Editing a minibinder against sporulation protein YabP

How does a small protein grip a surface where greasy side chains sit among polar groups that water already satisfies? This site on YabP, a sporulation protein from Bacillota, consists largely of strands and loops. A binder has to cover their nonpolar patches while replacing the hydrogen bonds lost as water leaves.

The target sequence is: MAEHSIKLSNRRNMELTGIKNVNNFDEEKIILESEQGNIYIIGQDLHIGTLNLEQGRVALEGNIDIIEYKAPGTDIKAKGKSIINRLLK

The starting minibinder, 92 residues long, is: MEEIELEASSDFELDPDVPYVVEFSIGGEILEYNADSVEEISPKRYRIRIAVDDPEDAELVRRAQKRKRQILIFPIRENGEPAKQGNSLRLQ

Backbone model:
């Protein structure tokens, strides 16, 4: 059973558990997918420090202004354009 | 198709012998490309080459590089799927 939690330190360092995916990560907004719904983290100079989705852990830092949970299906999932992938060495 | 060469810094070492995929977050979208190569050019600094088919996407990628944006990089597992553990890089 994956437990979801957020630890926020100094409004700069955030550690999250129970995260299933990272749906957006720019410097003003990071969107995380969790069992509790999508989590919008709004701020400035945001960036991901560590990412382990197998264990459901994400650490990020920056200036954090807003943490918002949105109900599933209330936002448009952003997916990158499909391209032809080649596995080259 | 346009081949774009990226330079990025990382707090983590990347294994040059594995295939990678890179992800950009641009305009509310995730753009994902297989890396044609990943080279360490100095400690914790990497040169990454990707192929971008769409000229509009190529412009977005070049803009992200000029603005020194964050990207994510994931090794590709033997089953062809990206690993769930990845690293953050900062474009230079």
């Amino acid at each position: 059973m994956a437990e979801h939690s957020i630890k926020l330190s100094n409004r700069r360092n955030m550690e999250l558990t129970g995260i299933k995916n990272v749906n957006n990560f720019d410097e003003e907004k990071i969107i995380l997918e969790s069992e509790q719904g999508n989590i919008y983290i709004i701020g400035q100079d945001l960036h991901i420090g560590t990412l382990n989705l197998e264990q459901g852990r994400v650490a990020l830092e920056g200036n954090i202004d807003i943490i918002e949970y949105k109900a599933p299906g209330t936002d448009i999932k952003a997916k990158g354009k499909s391209i032809i992938n080649r596995l080259l060495k | 198709m346009e081949e774009i060469e990226l330079e990025a810094s990382s707090d983590f070492e990347l294994d040059p012998d594995v295939p990678y995929v890179v992800e950009f977050s641009i305009g509310g979208e995730i753009l994902e490309y297989n890396a044609d190569s990943v080279e360490e050019i100095s400690p914790k600094r990497y040169r990454i080459r990707i192929a971008v088919d769409d000229p509009e996407d190529a412009e977005l990628v070049r803009r992200a590089q000029k603005r020194k944006r964050q990207i994510l990089i994931f090794p590709i597992r033997e089953n062809g799927e990206p690993a769930k553990q990845g690293n953050s890089l900062r474009l230079q």

However believable they look, all structures and binding effects here are computed, not measured. In each round a script edits the working design, meaning the best binder so far, and the variant is compared with it.

Round 1. True or false: with S88A, the binder no longer binds as well as the starting design?

Result: False; it is predicted to bind better, and S88A is kept. The binder's strand residue Ser88 hydrogen-bonds to the backbone of target Ile48, whereas alanine only grazes Ile48 and Gly49. The pose shifts: binder Glu23 leaves target Phe25, while target Asp26 gains a hydrogen bond from binder Ser25 and a salt bridge with binder Arg69. The benefit may come from this resettling.

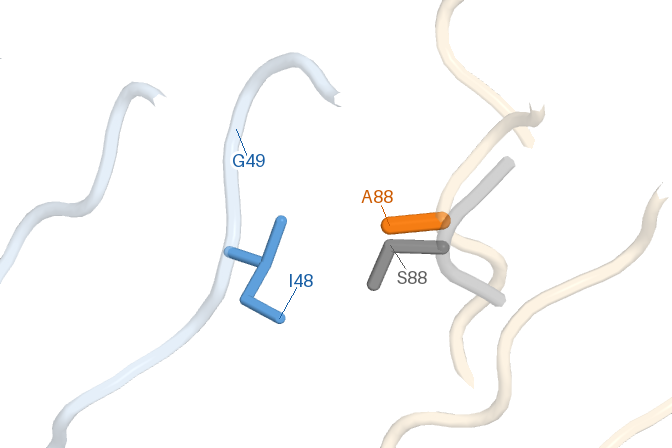
S88A beside target Ile48 and Gly49, with the old side chain gray, the new one orange and target residues blue. These views use one predicted model apiece and draw its polar contacts as dashes; only those that persist from model to model count as bonds in the text.

Round 2. Suppose you could order the variant with I30N and L31Y. Does it bind better or worse than the working design?

Result: Worse; predicted binding drops. Binder Ile30, on a strand, rests against target Asn23 and Phe25, and asparagine trades that packing for a hydrogen bond to the Asn23 backbone. Binder Leu31 brushes target Lys81, but tyrosine finds no lasting partner. The binder also shifts and loses its links to target Asp26. Lost nonpolar contact is a plausible cause, though the edits cannot be separated.

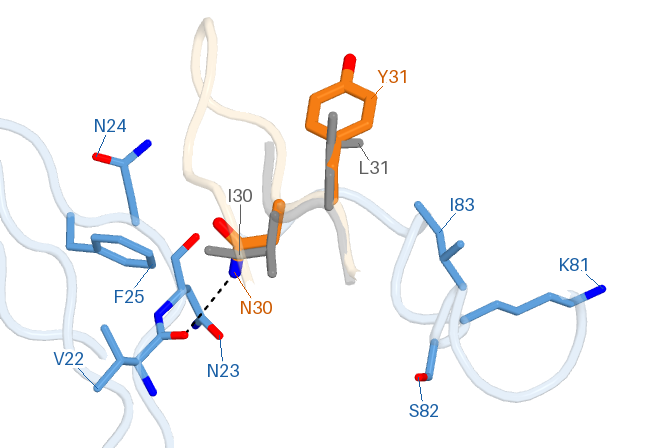
I30N and L31Y with target Asn23, Phe25 and Lys81.

Round 3. Good or bad for binding: K84I?

Result: Bad, by a large predicted margin. In a binder loop, Lys84 lies against target Leu53 and Glu54 and bonds backbone to backbone with Leu53. Isoleucine keeps the packing but loses that hydrogen bond, and binder Gln70 stops packing against target Ile48. A side chain that branches so near the main chain may disturb the loop's alignment.

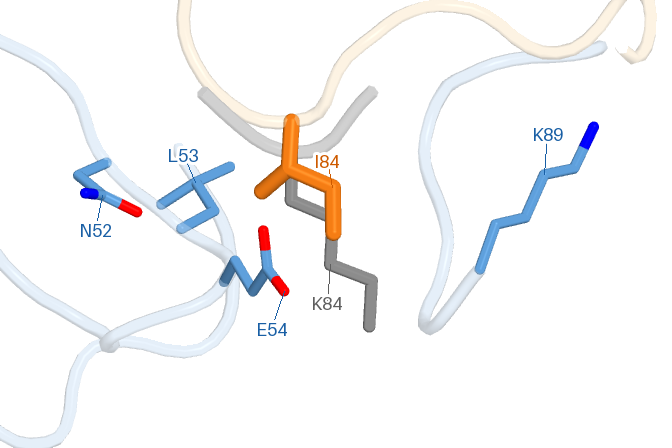
K84I with target Asn52, Leu53 and Glu54.

Round 4. Does the variant with N34D and K44N hold the target more tightly?

Result: Seemingly not; its modelled grip stays similar, and neither edit is kept. The binder's strand residue Asn34 skims target Leu88, while aspartate, in a shifted pose, meets target Ile84. Binder loop position 44 makes no stable target contact before or after.

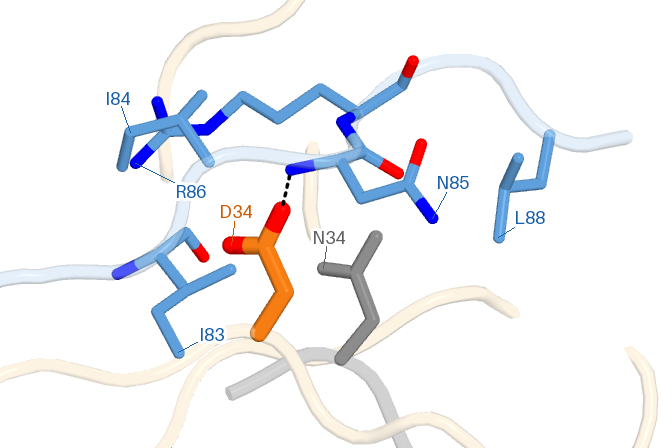
N34D with target Ile84, Arg86 and Leu88.

Round 5. Is K84R deleterious to binding?

Result: No, it is predicted to be neutral, so lysine stays. Arginine preserves the loop's backbone bond to target Leu53 and its packing against Leu53 and Glu54. It adds hydrogen bonds to the backbones of target Lys20 and Glu54 without evident benefit, perhaps because they merely replace bonds to water.

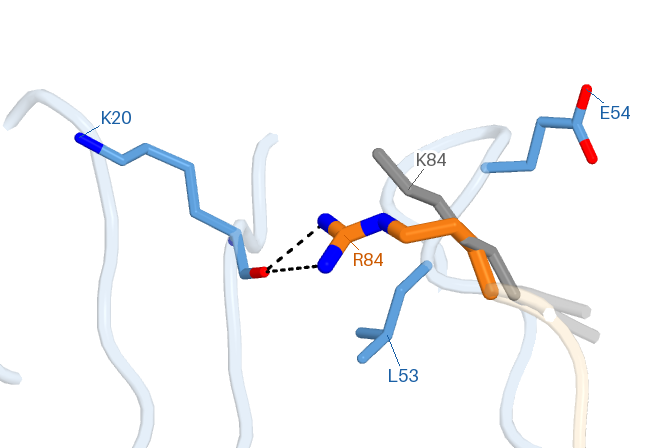
K84R with target Lys20, Leu53 and Glu54.

Round 6. If we make S25K, do we lose affinity?

Result: Yes, predicted affinity falls sharply. From its binder strand, Ser25 sits against target Phe25 and hydrogen-bonds to that residue's backbone and to target Asp26. Lysine bonds to target Asn24 and forms a salt bridge with Asp26, but the backbone bond disappears and the pose moves. The short hydroxyl side chain probably fits where a long one cannot.

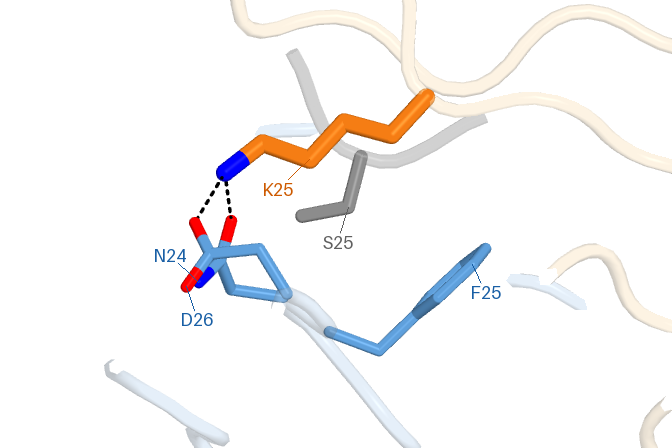
S25K with target Asn24, Phe25 and Asp26.

Round 7. True or false: with F12E and P82R, the binder no longer binds as well as the working design?

Result: False; computed binding improves, and both loop edits are carried forward. Glutamate gives up binder Phe12's faint contact with target Gly49. Binder Pro82 has no regular target partner, whereas arginine reaches out to hydrogen-bond with target Asn21. Binder Leu72 also gains packing against target Val22. The arginine's bond is an appealing explanation, but neither edit is tested alone.

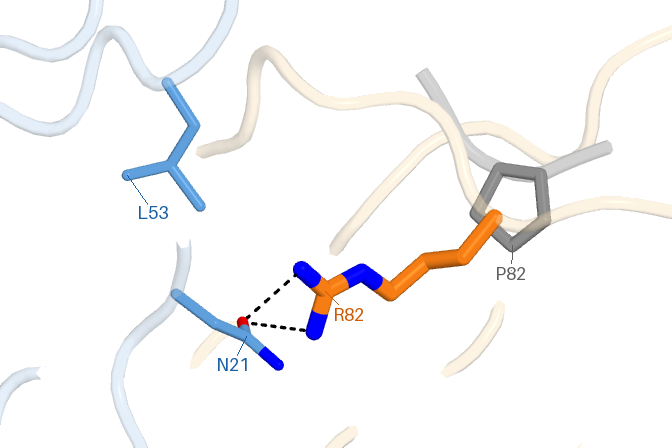
P82R with target Asn21 and Leu53.

Round 8. You are weighing an order for the N87D variant. Does it bind better or worse?

Result: Far worse; expected binding plunges. The binder's strand residue Asn87 only brushes target Leu51, and the variant cannot be placed reliably on the target. So light a contact does not explain the loss, although a new charge beside a nonpolar patch could be costly.

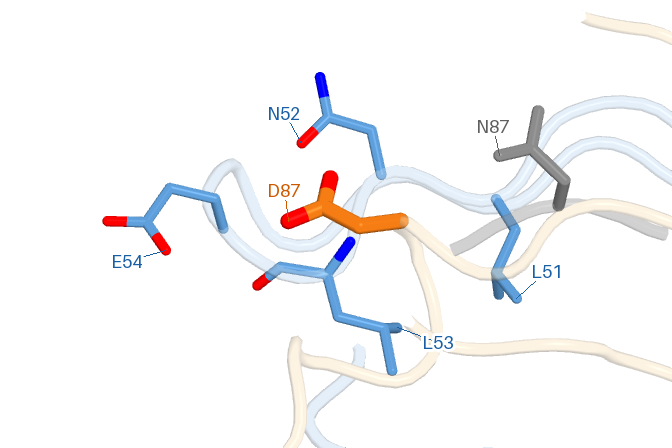
N87D laid onto the earlier design's pose, near target Leu51, Asn52, Leu53 and Glu54.

Round 9. Good or bad for binding: I30P?

Result: Bad, according to the prediction. Binder Ile30's packing against target Asn23 and Phe25 gives way to proline contacts with target Ala78 and Lys79. A new bond from the binder's Gly28 backbone to target Asn24 does not compensate. Proline suits strands poorly, and like asparagine in round 2 it abandons Phe25, suggesting that this packing matters.

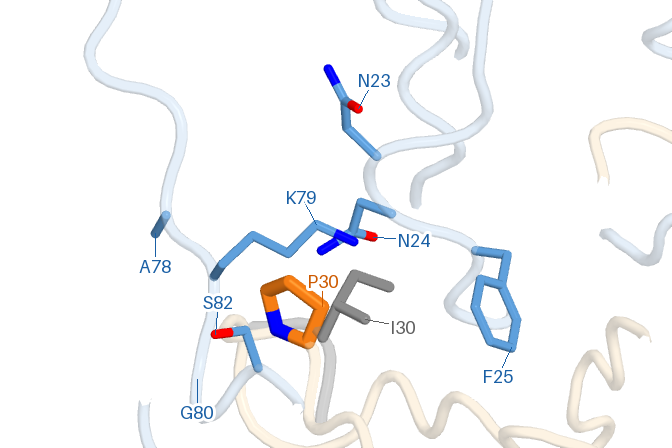
I30P with target Asn23, Phe25, Ala78 and Lys79.

Round 10. Does the G28N variant hold on more tightly?

Result: Seemingly not; the predicted grip is similar, and glycine stays. The binder's loop residue Gly28 lightly touches target Asn24, Asp26 and Ala78. Asparagine hydrogen-bonds to target Lys29, and the binder's Gly27 backbone bonds to target Asn24, but binder Ser25 loses its bond to target Asp26. These changes may cancel out.

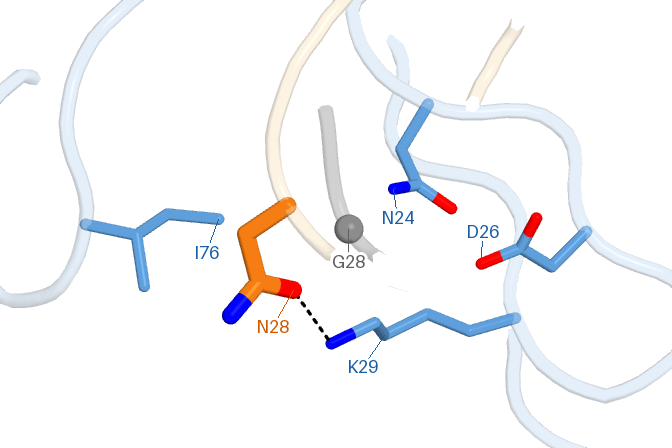
G28N with target Asn24, Asp26 and Lys29.

Round 11. Is the pairing of K84E and Q85K deleterious to binding?

Result: Yes, it is predicted to be deleterious. The contacts do not show why: binder Glu84 keeps the backbone bond to target Leu53 and the packing against Leu53 and Glu54, while binder Lys85, like glutamine, lies against target Asn52. Repulsion between the new glutamate and target Glu54 is possible, but either edit could be responsible.

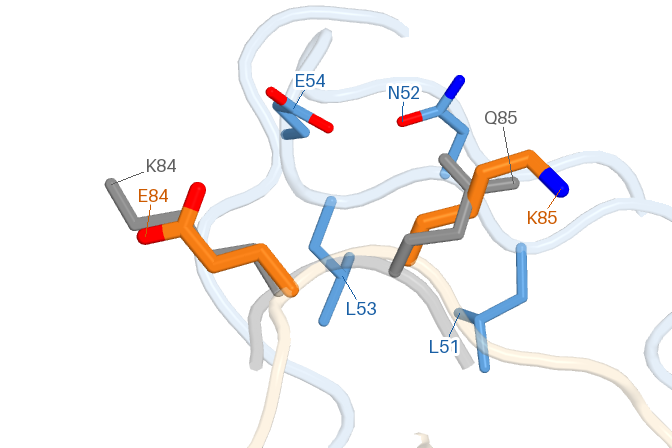
K84E and Q85K with target Asn52, Leu53 and Glu54.

Round 12. If we make E29W and L72Y, do we lose affinity?

Result: Yes, computed affinity falls steeply, and no dependable bound arrangement emerges. Both positions lie on binder strands. Glu29 only skims target Asn24 and Lys81, whereas Leu72 nestles among target Val22, Phe25, Ile48 and Leu51. Tyrosine's larger ring and hydroxyl may not fit that nonpolar cluster, though the bulky tryptophan could also contribute.

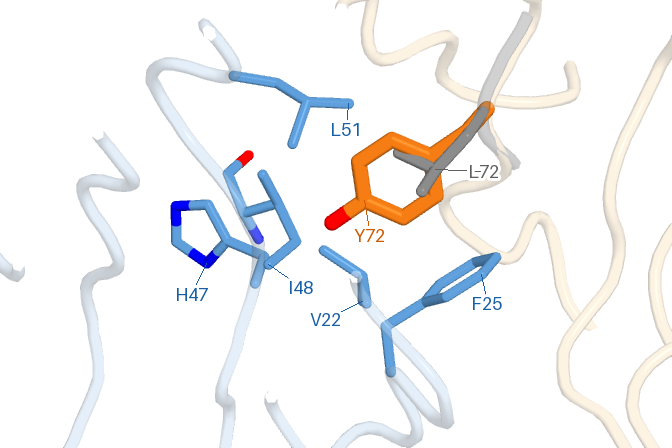
L72Y laid onto the earlier design's pose, among target Val22, Phe25, Ile48 and Leu51.

Round 13. True or false: with Q70L, the binder no longer binds as well as the working design?

Result: True, it is expected to bind less well. The binder's strand residue Gln70 lies against target His47 and Ile48 and hydrogen-bonds to the Ile48 backbone. Leucine, lacking the amide, leaves Ile48 and packs against target Phe25 and His47. Binder Leu72 loses Ile48 too. New links to target Glu27, from the binder's Leu70 backbone and Arg69, apparently cannot replace that anchoring.

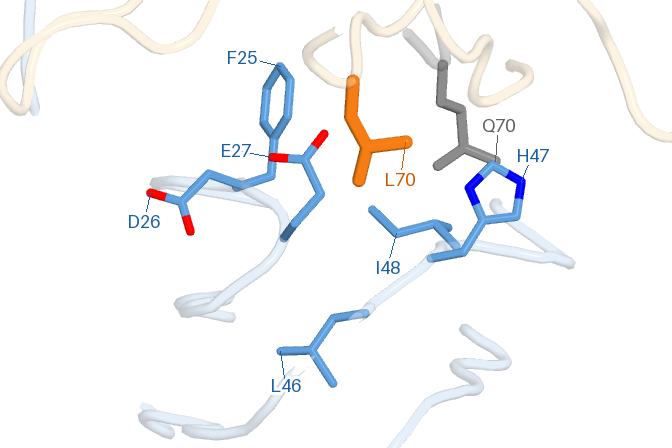
Q70L with target Phe25, Glu27, His47 and Ile48.

Round 14. If you ordered the Q85V variant, should you expect better or worse binding?

Result: Better; predicted binding improves, and Q85V joins the working design. Glutamine and valine both rest against target Asn52, but with valine, binder Gly86 regains the backbone bond to target Leu51 seen in the starting design. Valine favors an extended backbone, which may align this part of the loop with the target strand.

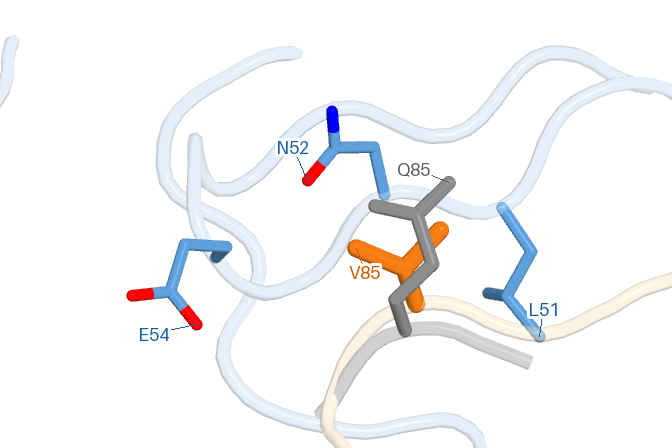
Q85V with target Leu51, Asn52 and Glu54.

Round 15. Good or bad for binding: D11Q?

Result: Neither, by the prediction, so the edit is dropped. This binder loop position has no persistent target contact as aspartate or glutamine, which probably explains why removing its charge matters little.

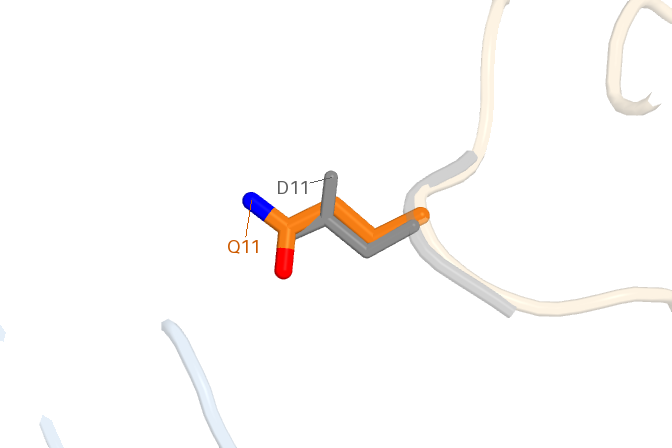
D11Q, with no target residue close enough to be drawn.

Round 16. Does the S25L variant hold the target more tightly?

Result: Seemingly not; its modelled grip loosens. Binder Ser25 hydrogen-bonds to target Asn24 and the Phe25 backbone. Leucine touches both residues and target Asp26, but cannot supply those bonds, and binder Gln70 and Leu72 lose their packing against target Ile48. As with lysine, extra bulk seems a poor exchange for the hydroxyl.

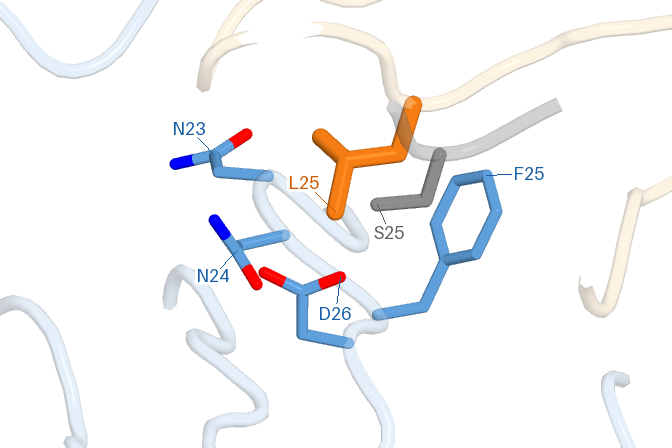
S25L with target Asn24, Phe25 and Asp26.

Round 17. Is I26V deleterious to binding?

Result: No, it is computed to be neutral, and isoleucine stays. The binder's strand residue Ile26 has no lasting target contact and valine only grazes target Asp26, so the trimmed side chain appears to matter little to the interface.

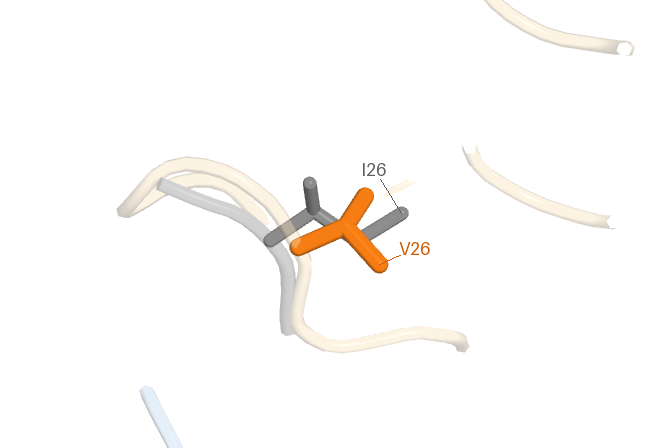
I26V, with no target residue near enough to be shown.

The best design overall carries F12E, P82R, Q85V and S88A. It is predicted to bind far better than the start, with a confidently modelled interface.

Its sequence is: MEEIELEASSDEELDPDVPYVVEFSIGGEILEYNADSVEEISPKRYRIRIAVDDPEDAELVRRAQKRKRQILIFPIRENGERAKVGNALRLQ

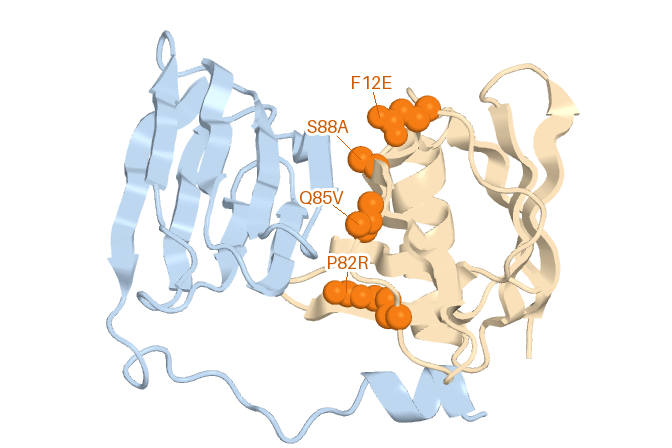
The final complex, with the target pale blue, the binder pale orange and side chains that differ from the start as orange spheres.

What does this target want from a binder? The predictions favor nonpolar cover for target Phe25, Ile48 and Leu51, supplied by binder Ile30, Leu72, the untested Phe74 and a small Ala88. Beside these, they favor neutral polar side chains that reach the target's backbone: a short serine at binder position 25 and a glutamine at 70.

They also favor a binder loop that pairs backbone to backbone with target Leu51 and Leu53, with lysine or arginine at 84 and valine at 85 next to Gly86. Binder Arg82 may help, though its gain comes together with F12E. Binder Leu31, Tyr33 and Asp57 meet target Arg86, but no round isolates their contribution.

The predictions disfavor bulk at binder position 25, loss of packing at 30, leucine at 70, isoleucine at 84, aspartate at 87 and the combination of E29W with L72Y. At positions 25, 70 and 84, they favor keeping the existing hydrogen bonds to the target's backbone over trading them for new contacts.